# Antibody substitutions against a BadM/Rrf2 family regulator

The target is a BadM/Rrf2 family transcriptional regulator from Hyphomicrobiales.

Target sequence: MRLTVQTDYALRILMALAACHPEHLSVSAMAERFNVSGNHLMKTAQTLIRNGFAVAVRGRGGGIRLARPASDIVVADVVRAVEPDFAIVECFQRAGCCFLPGCRLKSLLAEARSSFLATLAGETLEGLVAGSKVPLPGDSRSAAE

Starting antibody Fv, numbered sequentially along each chain: VH: QVQLQESGPGLVKPSETLSLTCTVSDFDLWWAWVHWVRQAPGKGLEWLGVINHKGDTYYNTPFTSRLTISVDTSKNQFSLKLSSVTAADTAVYYCARLFLGGFDHWGQGTLVTVSS VL: EIVLTQSPDFQSVTPKEKVTITCRASQSIGKSLHWYQQKPDQSPKLLIKHASTLQSGIPSRFSGSGSGTDFTLTINSLEAEDAATYYCQQYRSKPITFGQGTKLEIK

Predicted structure:
């Protein structure tokens, strides 16, 4: 099972913002740093703003910052916000298509999805950033030499 | 392991410019916001300002006309200049890393005395 | 600008006693508050993050509580090494501000 690239971008943005909170970061600077399309990262940033994870900073240089402390941001809520149609198989998106006595496969996959989300519900953005040895999202050019 | 270290002259004459350098190591400058904080002898902590790797700054209001914070990314160095100093600017000056909203790494501090 | 007011400014305390230090913010800051300890001639040391989360390596006798405008640092069973000045710091918005400090002495 693979999450979309938008989930990867969303988590990268939020981890960088958490590390420097309450400061802001430019979306264009993060896009250059992550080596990703500025348009794709801006769309992800807009999704984060709409869902209350980030706020735009007006004026000087622009950018975004966390809307609230990293300890108040649950990882599962981020995944739900950027993966609204988190269906594992097509029948999660549509009513009925399984035969009697009810689709055991659909039920089993629903339980697996719920278990996956329950694991992420136990983690905050702060715990993710503080407990992780993940390098800051961005440039490792000094390491590349 | 993140390290920060302040350096500069310990004595500055009134009306001159105080100039300090913060050298950092194991510190990714691209997302890093380096803060300057000072502490007058026997007094509390006073936030001066912040800078990022691109040179974007935010200064505390009392210092906006006298303070300049800059960065040289090729040297992993941040600089602080405070012009027109008086005895009231005598303090220990710190640079610090902000992480998750708090200053988890501080330099050792350098005492700057403003005296004739 | 968010002003932080600590109480008391100074306290002389007996070892093994419980010590309570308060910090009041001039407007709601949620839980965006940290506590620092500073011993003489040393840099500040982060104790408590986000009002109540103990920093790694800090003894469990330290705890923090509060949200909104009223915050408390508690030292349960004070030790001699806890003689220091304690600062609260908000990170809700710039400018970042500190409380004026609370000096604890052991007596």
């Amino acid at each position: 099972m693979r999450l979309t690239v938008q989930t990867d971008y969303a988590l990268r943005i939020l981890m960088a913002l958490a590390a420097c909170h309450p400061e802001h970061l430019s979306v264009s600077a993060m896009a250059e740093r992550f080596n990703v399309s500025g348009n794709h990262l801006m769309k992800t940033a807009q999704t984060l703003i709409r869902n209350g994870f980030a706020v735009a900073v007006r004026g000087r240089g622009g950018g975004i910052r966390l809307a609230r402390p990293a300890s108040d941001i649950v990882v599962a809520d981020v995944v739900r916000a950027v993966e609204p149609d988190f269906a594992i198989v097509e029948c999660f998106q549509r009513a009925g298509c399984c035969f009697l006595p009810g689709c055991r496969l659909k039920s089993l996959l629903a339980e697996a999805r719920s278990s996956f989300l329950a694991t992420l519900a136990g983690e905050t953005l702060e715990g993710l950033v503080a407990g992780s040895k993940v390098p800051l999202p961005g440039d490792s050019r000094s390491a590349a030499e | 392991q993140v390290q920060l270290q302040e350096s500069g002259p310990g004595l500055v004459k009134p009306s001159e410019t105080l100039s300090l350098t913060c050298t950092v190591s194991d510190f990714d400058l691209w997302w890093a916001w380096v803060h300057w904080v000072r502490q007058a002898p026997g007094k509390g902590l006073e936030w001066l300002g912040v800078i990022n790797h691109k040179g974007d700054t935010y200064y505390n209001t009392p210092f906006t006309s006298r303070l300049t914070i800059s960065v040289d990314t090729s040297k992993n160095q941040f600089s602080l200049k405070l012009s027109s100093v008086t005895a009231a600017d005598t303090a220990v000056y710190y640079c610090a890393r902000l992480f998750l909203g708090g200053f988890d790494h501080w330099g050792q501090g350098t005492l700057v005395t403003v005296s004739s | 600008e968010i002003v932080l007011t600590q109480s008391p400014d100074f306290q002389s305390v007996t070892p093994k006693e419980k010590v309570t230090i308060t910090c009041r913010a001039s407007q709601s800051i949620g839980k965006s508050l940290h506590w620092y300890q500073q011993k003489p001639d040393q840099s500040p040391k982060l104790l408590i993050k986000h009002a109540s989360t103990l920093q790694s390596g800090i003894p469990s006798r330290f705890s923090g509580s509060g949200s909104g405008t009223d915050f408390t640092l508690t030292i349960n069973s004070l030790e001699a090494e806890d003689a220091a000045t304690y600062y609260c710091q908000q990170y809700r918005s710039k400018p970042i501000t500190f409380g004026q400090g609370t000096k604890l002495e052991i007596k």

Every structure and binding outcome discussed here comes from computational prediction, not from measurement.

## Mutant 1

How does a mutant with heavy-chain D28E, W30E and F99V compare with the starting antibody in affinity?

Result: It is predicted to fall short.

In the parent sequence, heavy-chain D28 forms a salt bridge with target R33, heavy-chain W30 lies against that same arginine, and heavy-chain F99 covers target A19 and V129. The mutant cannot be placed reliably. Losing two aromatic rings may cost more than extra negative charge near an arginine repays.

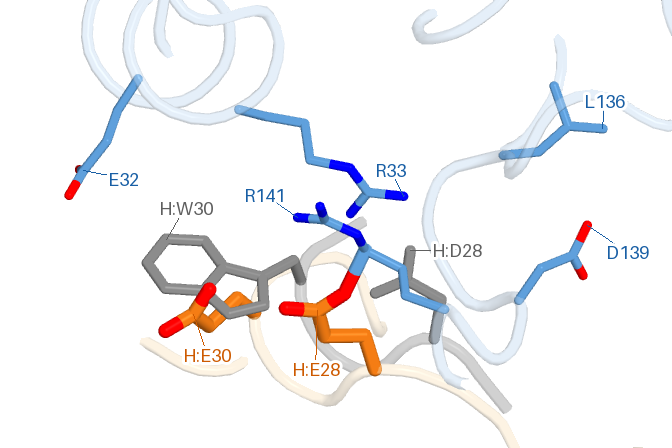
Heavy-chain D28E and W30E near target R33 and L136, with old side chains in gray, new ones in orange and target residues in blue. Each close-up shows one of several predicted models, with close polar atoms joined by dashes; some don't hold up in repeat predictions, and the text doesn't count them.

## Mutant 2

Does heavy-chain L100F weaken or strengthen binding?

Result: It weakens predicted binding.

Heavy-chain L100 nestles among target A18, E126, V129 and A130, all in helices, and makes a backbone-to-backbone hydrogen bond with target A19. With phenylalanine, no dependable binding arrangement emerges. Both side chains are hydrophobic, so the likely problem is the ring's size and shape.

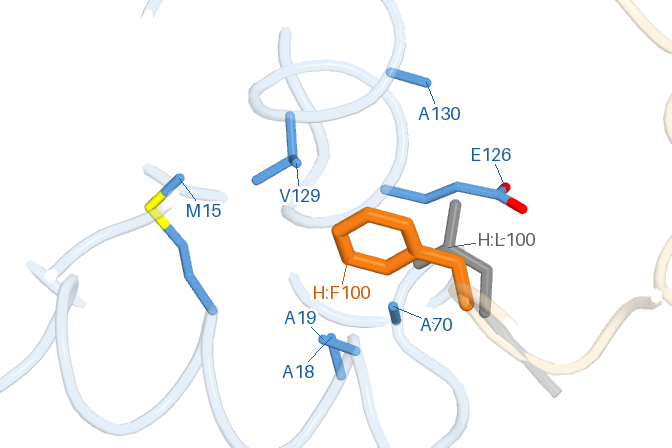
Heavy-chain L100F among target A18, A19, E126, V129 and A130.

## Mutant 3

Do heavy-chain W33P, L98I and L100D bring a gain in affinity?

Result: No, they reduce predicted affinity.

Heavy-chain W33 rests on target C20 and E23, while heavy-chain L98 only grazes target A19 through E23. The mutant's contacts are uncertain. Proline removes an aromatic surface and aspartate brings charge to a largely nonpolar site, so either could be responsible.

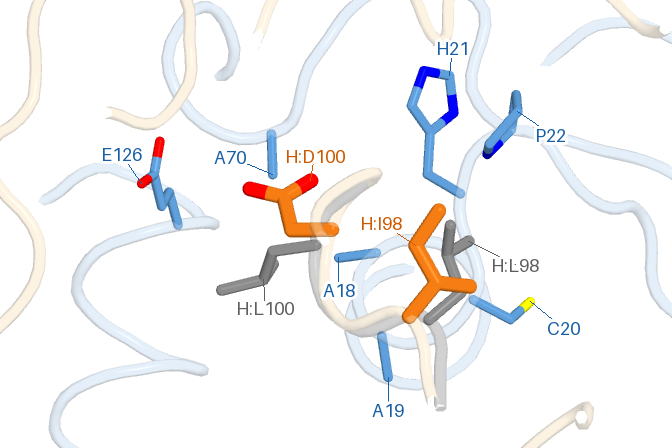
Heavy-chain L100D and L98I, overlaid on the parent's pose, near target A18 through P22 and E126.

## Mutant 4

In which direction, if any, does binding move with heavy-chain W33S and G101Q plus light-chain Y91Q?

Result: Downward, as modelled binding deteriorates.

The backbone of heavy-chain G101 hydrogen-bonds to that of target H21, and light-chain Y91 leans on target H21 and P22. The mutant finds no convincing position. All three substitutions affect contacts with one target loop, plausibly stripping away aromatic packing and crowding a close backbone approach.

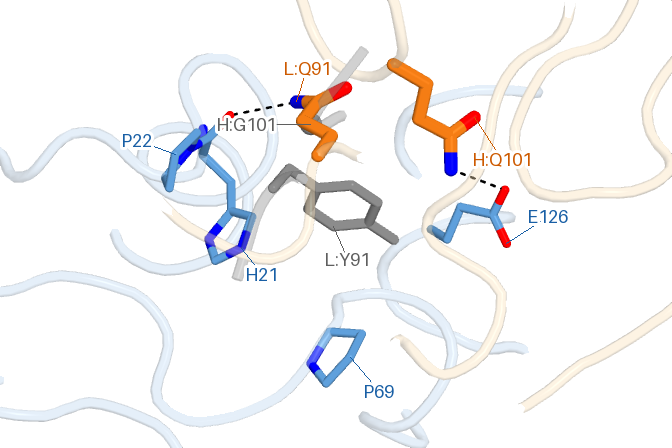
Light-chain Y91Q and heavy-chain G101Q near target H21, P22, P69 and E126.

## Mutant 5

Is it true that light-chain I96R leaves binding unaffected?

Result: No, binding is predicted to rise.

Light-chain I96, in CDR-L3, has no consistent contact with the target, whereas arginine just reaches target P22 and E23. Its positive charge may complement the glutamate, though no salt bridge is modelled and such faint contact explains little. This mutant becomes the parent sequence.

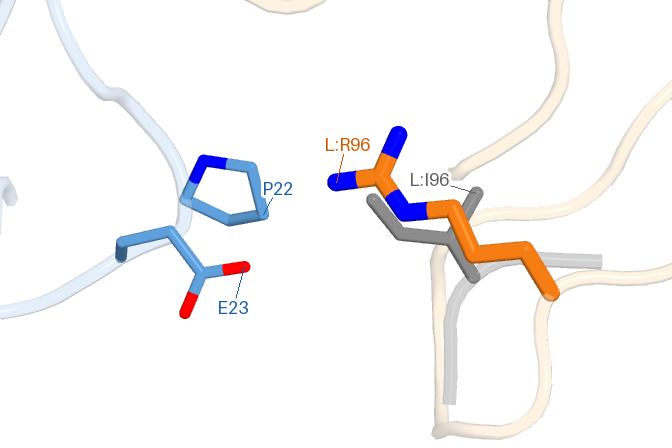
Light-chain I96R beside target P22 and E23.

## Mutant 6

How does a mutant with heavy-chain W30F, W31L and W33F compare with the parent sequence?

Result: It outperforms the parent in predicted affinity.

Three CDR-H1 tryptophans shrink. Relative to the current parent, heavy-chain F30 keeps target A29, M30 and R33 but releases L25. Heavy-chain L31 keeps target A16 and L136 but releases L25 and F34. Heavy-chain F33 extends from target E23 to C20 and L25, and heavy-chain L98 now meets target C20.

Smaller hydrophobic side chains may let the loop settle more comfortably, although no single substitution can take the credit. All three carry forward.

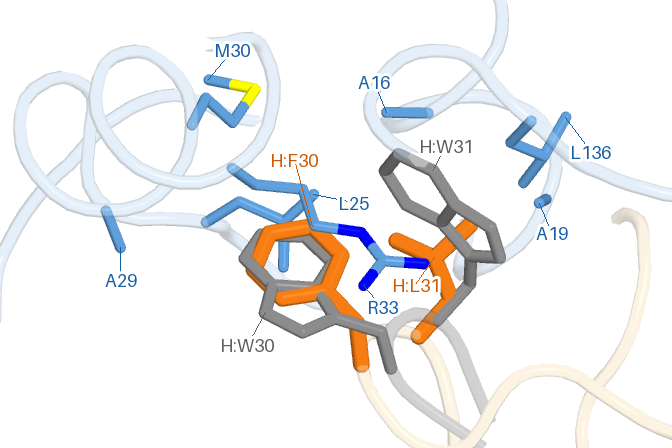
Heavy-chain W31L and W30F near target A16, A29, M30, R33 and L136.

## Mutant 7

Do heavy-chain D28T, F33I and V50A weaken or strengthen binding?

Result: They greatly weaken predicted binding.

Threonine cannot replace the salt bridge from heavy-chain D28 to target R33, and isoleucine lacks the flat face that heavy-chain F33 offers target C20, E23 and L25. Heavy-chain V50 has no regular target contact but might support neighboring loops. The mutant's placement is unreliable, leaving these as possibilities.

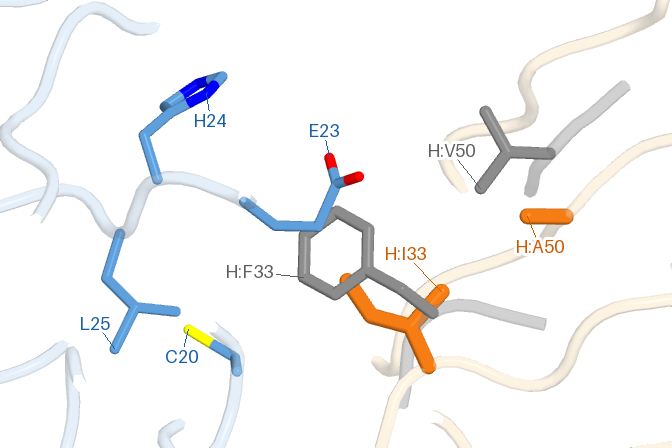
Heavy-chain F33I and V50A with target C20, E23, H24 and L25.

## Mutant 8

Are heavy-chain L100F and G101S a gain-of-affinity pair?

Result: No, computed affinity falls sharply.

In the parent sequence, these adjacent CDR-H3 residues hydrogen-bond to the backbones of target A19 and H21. The mutant yields no trustworthy complex. Phenylalanine is already unfavorable alone in mutant 2, and serine may additionally restrict a backbone shape that glycine adopts easily.

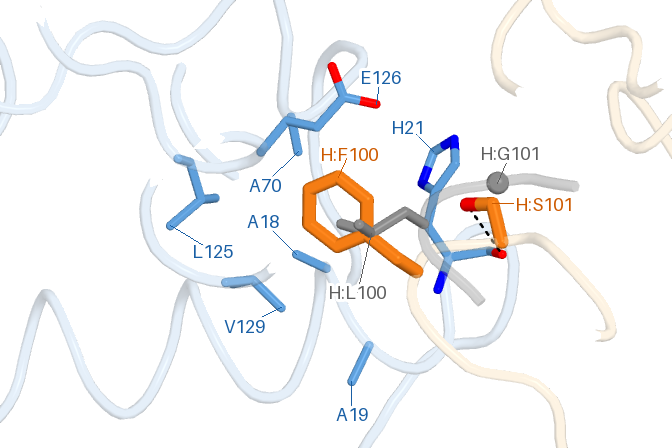
Heavy-chain L100F and G101S near target A18, A19, H21, E126 and V129.

## Mutant 9

Which way, if at all, does binding shift with heavy-chain D28E, H35T and L98D?

Result: Steeply downward, according to the prediction.

Heavy-chain L98 sits against target C20 and P22, and heavy-chain H35 brushes target E23. The new contacts cannot be assigned, but aspartate would replace nonpolar packing with a negative charge near that glutamate. Heavy-chain D28E keeps its charge, though its extra length could disturb the pairing with target R33.

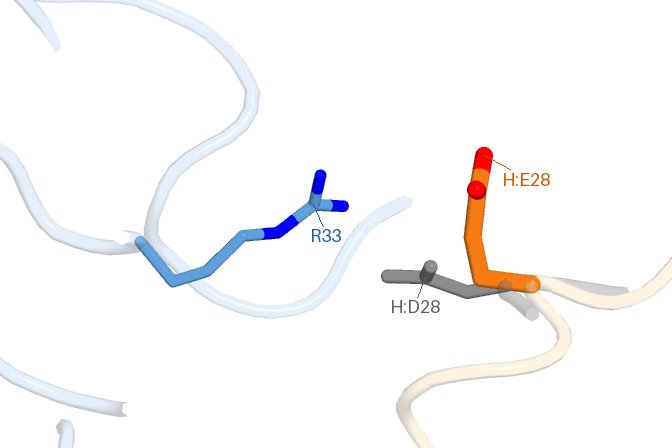
Heavy-chain D28E, overlaid on the parent's pose, beside target R33.

## Mutant 10

Would heavy-chain D28Q, F30P and L31E leave binding unchanged?

Result: No, binding is expected to drop substantially.

Glutamine removes the charge paired with target R33. Proline removes the ring lying along target A29, M30 and R33, and glutamate brings charge to where leucine meets target A16 and L136. No clear binding mode remains, plausibly because this helical surface needs a hydrophobic partner.

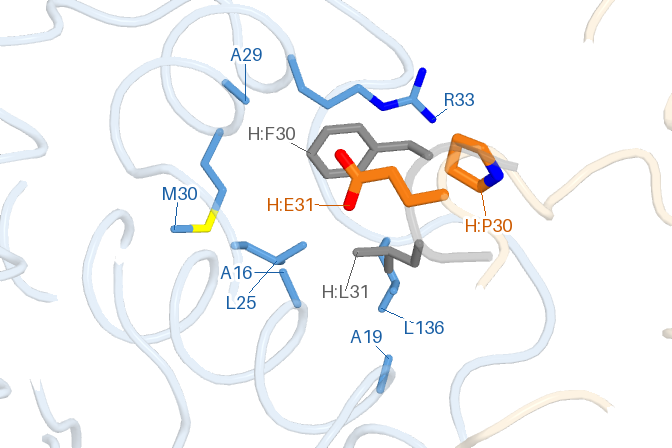
Heavy-chain L31E and F30P, overlaid on the parent's pose, near target A16, M30, R33 and L136.

## Mutant 11

How does heavy-chain L31W with light-chain H50G measure up against the parent sequence?

Result: It falls short in predicted affinity.

Heavy-chain W31 retains target A16 and L136, adds L25, M30, R33 and F34, and hydrogen-bonds to the backbone of target P137. Meanwhile, heavy-chain F30 loses target M30, and light-chain G50 gives up histidine's contact with target P69. The tryptophan may compete with its neighbor, or the missing histidine may dominate. Either way, broader contact at one position does not ensure a better design.

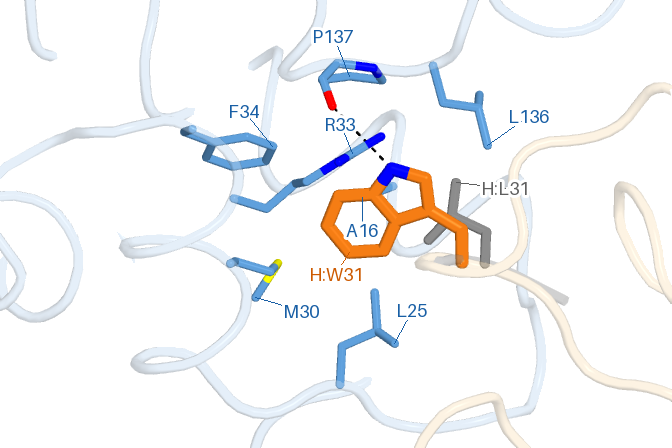
Heavy-chain L31W among target A16, L25, M30, R33, F34, L136 and P137.

## Mutant 12

Does heavy-chain F33M weaken or strengthen binding?

Result: It weakens modelled binding considerably.

Methionine still touches target C20 and E23, but phenylalanine's contact with target L25 disappears. Because this substitution stands alone, it suggests that hydrophobicity is not enough here. A rigid ring probably spans this patch better than a flexible chain.

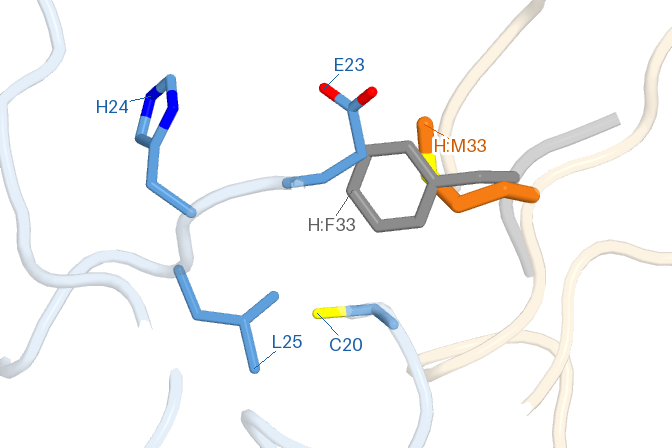
Heavy-chain F33M beside target C20, E23, H24 and L25.

## Mutant 13

Is light-chain H50M a gain-of-affinity substitution?

Result: No, it greatly reduces predicted affinity.

At this CDR-L2 position, histidine and methionine both rest against target P69, so the contacts do not explain the loss. Histidine's flat shape or polarity may matter.

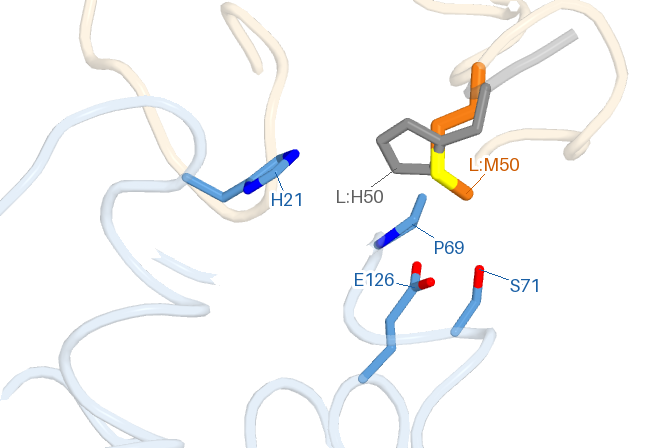
Light-chain H50M near target H21, P69, S71 and E126.

## Mutant 14

In which direction, if any, does heavy-chain F99A move binding?

Result: Downward, with a large predicted loss.

Heavy-chain F99 bridges target A19 and V129, nonpolar residues in separate helical segments. Alanine's methyl group is probably too short to do the same, and the antibody no longer has a well-defined position on the target. The valine in mutant 1 fits this reading too.

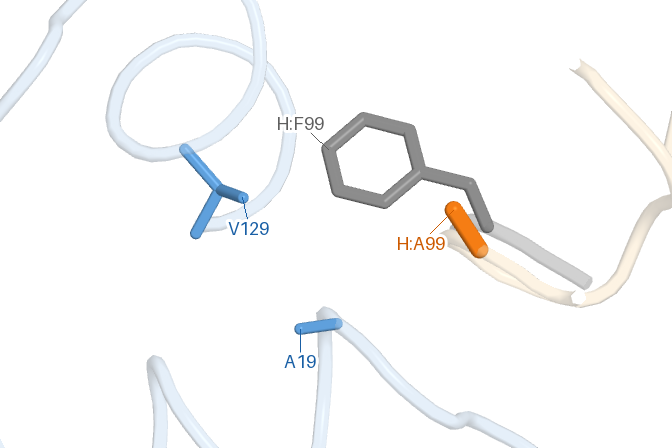
Heavy-chain F99A beside target A19 and V129.

## Mutant 15

Is it true that heavy-chain F33A and L100A make no difference to binding?

Result: No, computed binding drops steeply.

These substitutions trim away the ring against target C20, E23 and L25 and the branched chain among target A18, E126, V129 and A130. The resulting complex is uncertain. Alanine can still make backbone hydrogen bonds, so lost side-chain packing is the likelier cause.

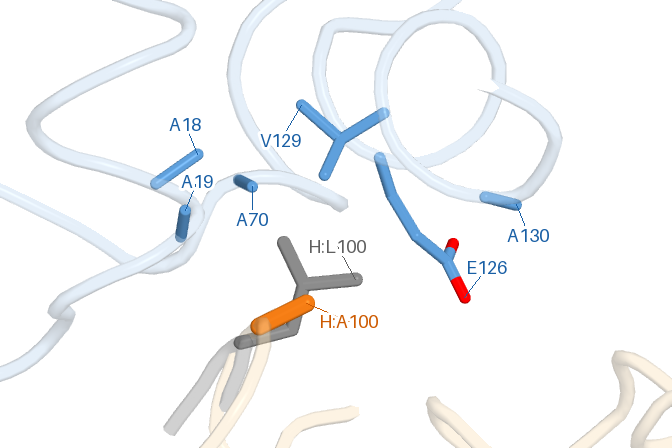
Heavy-chain L100A among target A18, A19, E126, V129 and A130.

## Mutant 16

How does a mutant with heavy-chain F30W and V34I compare with the parent sequence?

Result: It is predicted to bind more tightly.

Heavy-chain W30 keeps target M30 and R33, leaves A29 and gains A16 and F34. The larger ring may use room beside heavy-chain L31, since a tryptophan at that neighboring position reaches the same target residues in mutant 11. Heavy-chain position 34 makes no lasting target contact before or after, but an indirect contribution cannot be excluded. Both substitutions enter the parent sequence.

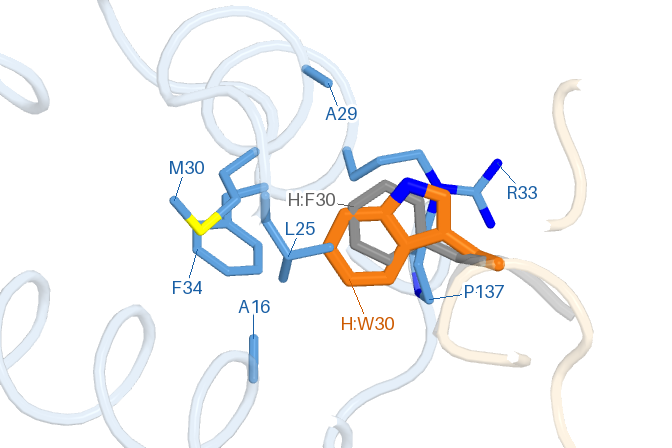
Heavy-chain F30W among target A16, A29, M30, R33 and F34.

## Mutant 17

Do heavy-chain L98M and L100M with light-chain H50F weaken or strengthen binding?

Result: They severely weaken predicted binding.

Heavy-chain L98 fits against target C20 and P22, heavy-chain L100 between target helices, and light-chain H50 against target P69. The replacements look conservative, yet the mutant cannot be positioned with confidence. These sites may depend on exact shape, though the three effects cannot be separated.

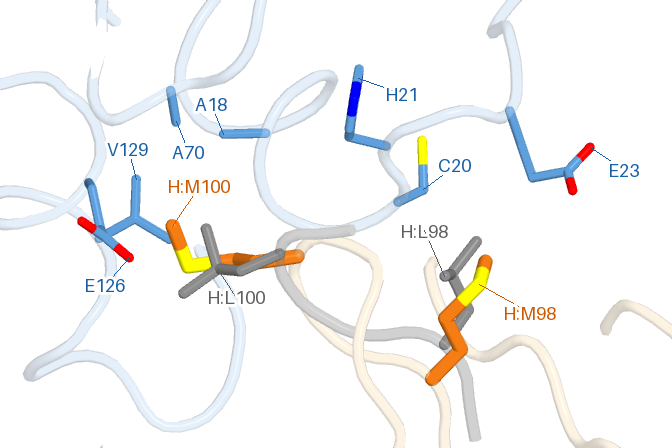
Heavy-chain L100M and L98M near target A18, C20, E23, E126 and V129.

## What does this target want from a binder?

The best design overall is mutant 16: VH: QVQLQESGPGLVKPSETLSLTCTVSDFDLWLAFIHWVRQAPGKGLEWLGVINHKGDTYYNTPFTSRLTISVDTSKNQFSLKLSSVTAADTAVYYCARLFLGGFDHWGQGTLVTVSS VL: EIVLTQSPDFQSVTPKEKVTITCRASQSIGKSLHWYQQKPDQSPKLLIKHASTLQSGIPSRFSGSGSGTDFTLTINSLEAEDAATYYCQQYRSKPRTFGQGTKLEIK

It differs from the start by heavy-chain W31L, W33F and V34I and light-chain I96R, with heavy-chain position 30 back at tryptophan. Its predicted binding is far better than the starting antibody's, and its interface is modelled with moderate confidence.

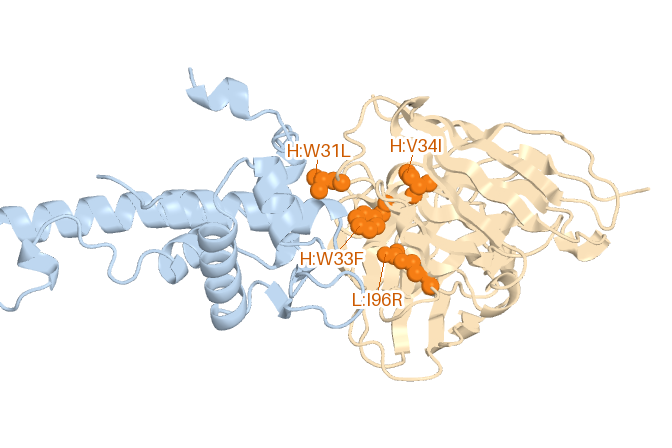
The final complex, with the target in pale blue, the antibody in pale orange and side chains that differ from the start as orange spheres.

The predictions favor a closely fitted, hydrophobic CDR-H3. Single substitutions support an aromatic heavy-chain F99 over target A19 and V129, and a branched heavy-chain L100 among target A18, E126, V129 and A130. Combined substitutions also suggest keeping heavy-chain L98 against target C20 and P22, and heavy-chain G101 for its backbone bond to target H21.

In CDR-H1, they favor a mix of sizes: heavy-chain W30 against target A16, M30, R33 and F34, the smaller heavy-chain L31 against target A16 and L25, and heavy-chain F33 across target C20, E23 and L25. Heavy-chain D28 ends up against target L136 and is never changed alone, so the value of its earlier salt bridge remains open.

The favored light chain supplies rings and positive charges. Light-chain H50 meets target P69, and light-chain Y91 meets target H21 and P22. Light-chain K49 and K94 form salt bridges with target E126 and E23, respectively, and arginine is preferred to isoleucine at light-chain position 96.

The predictions disfavor designs that put acids or prolines at the hydrophobic contacts, cut the central side chains down to alanine, or exchange the rings of heavy-chain F33 or light-chain H50 for methionine.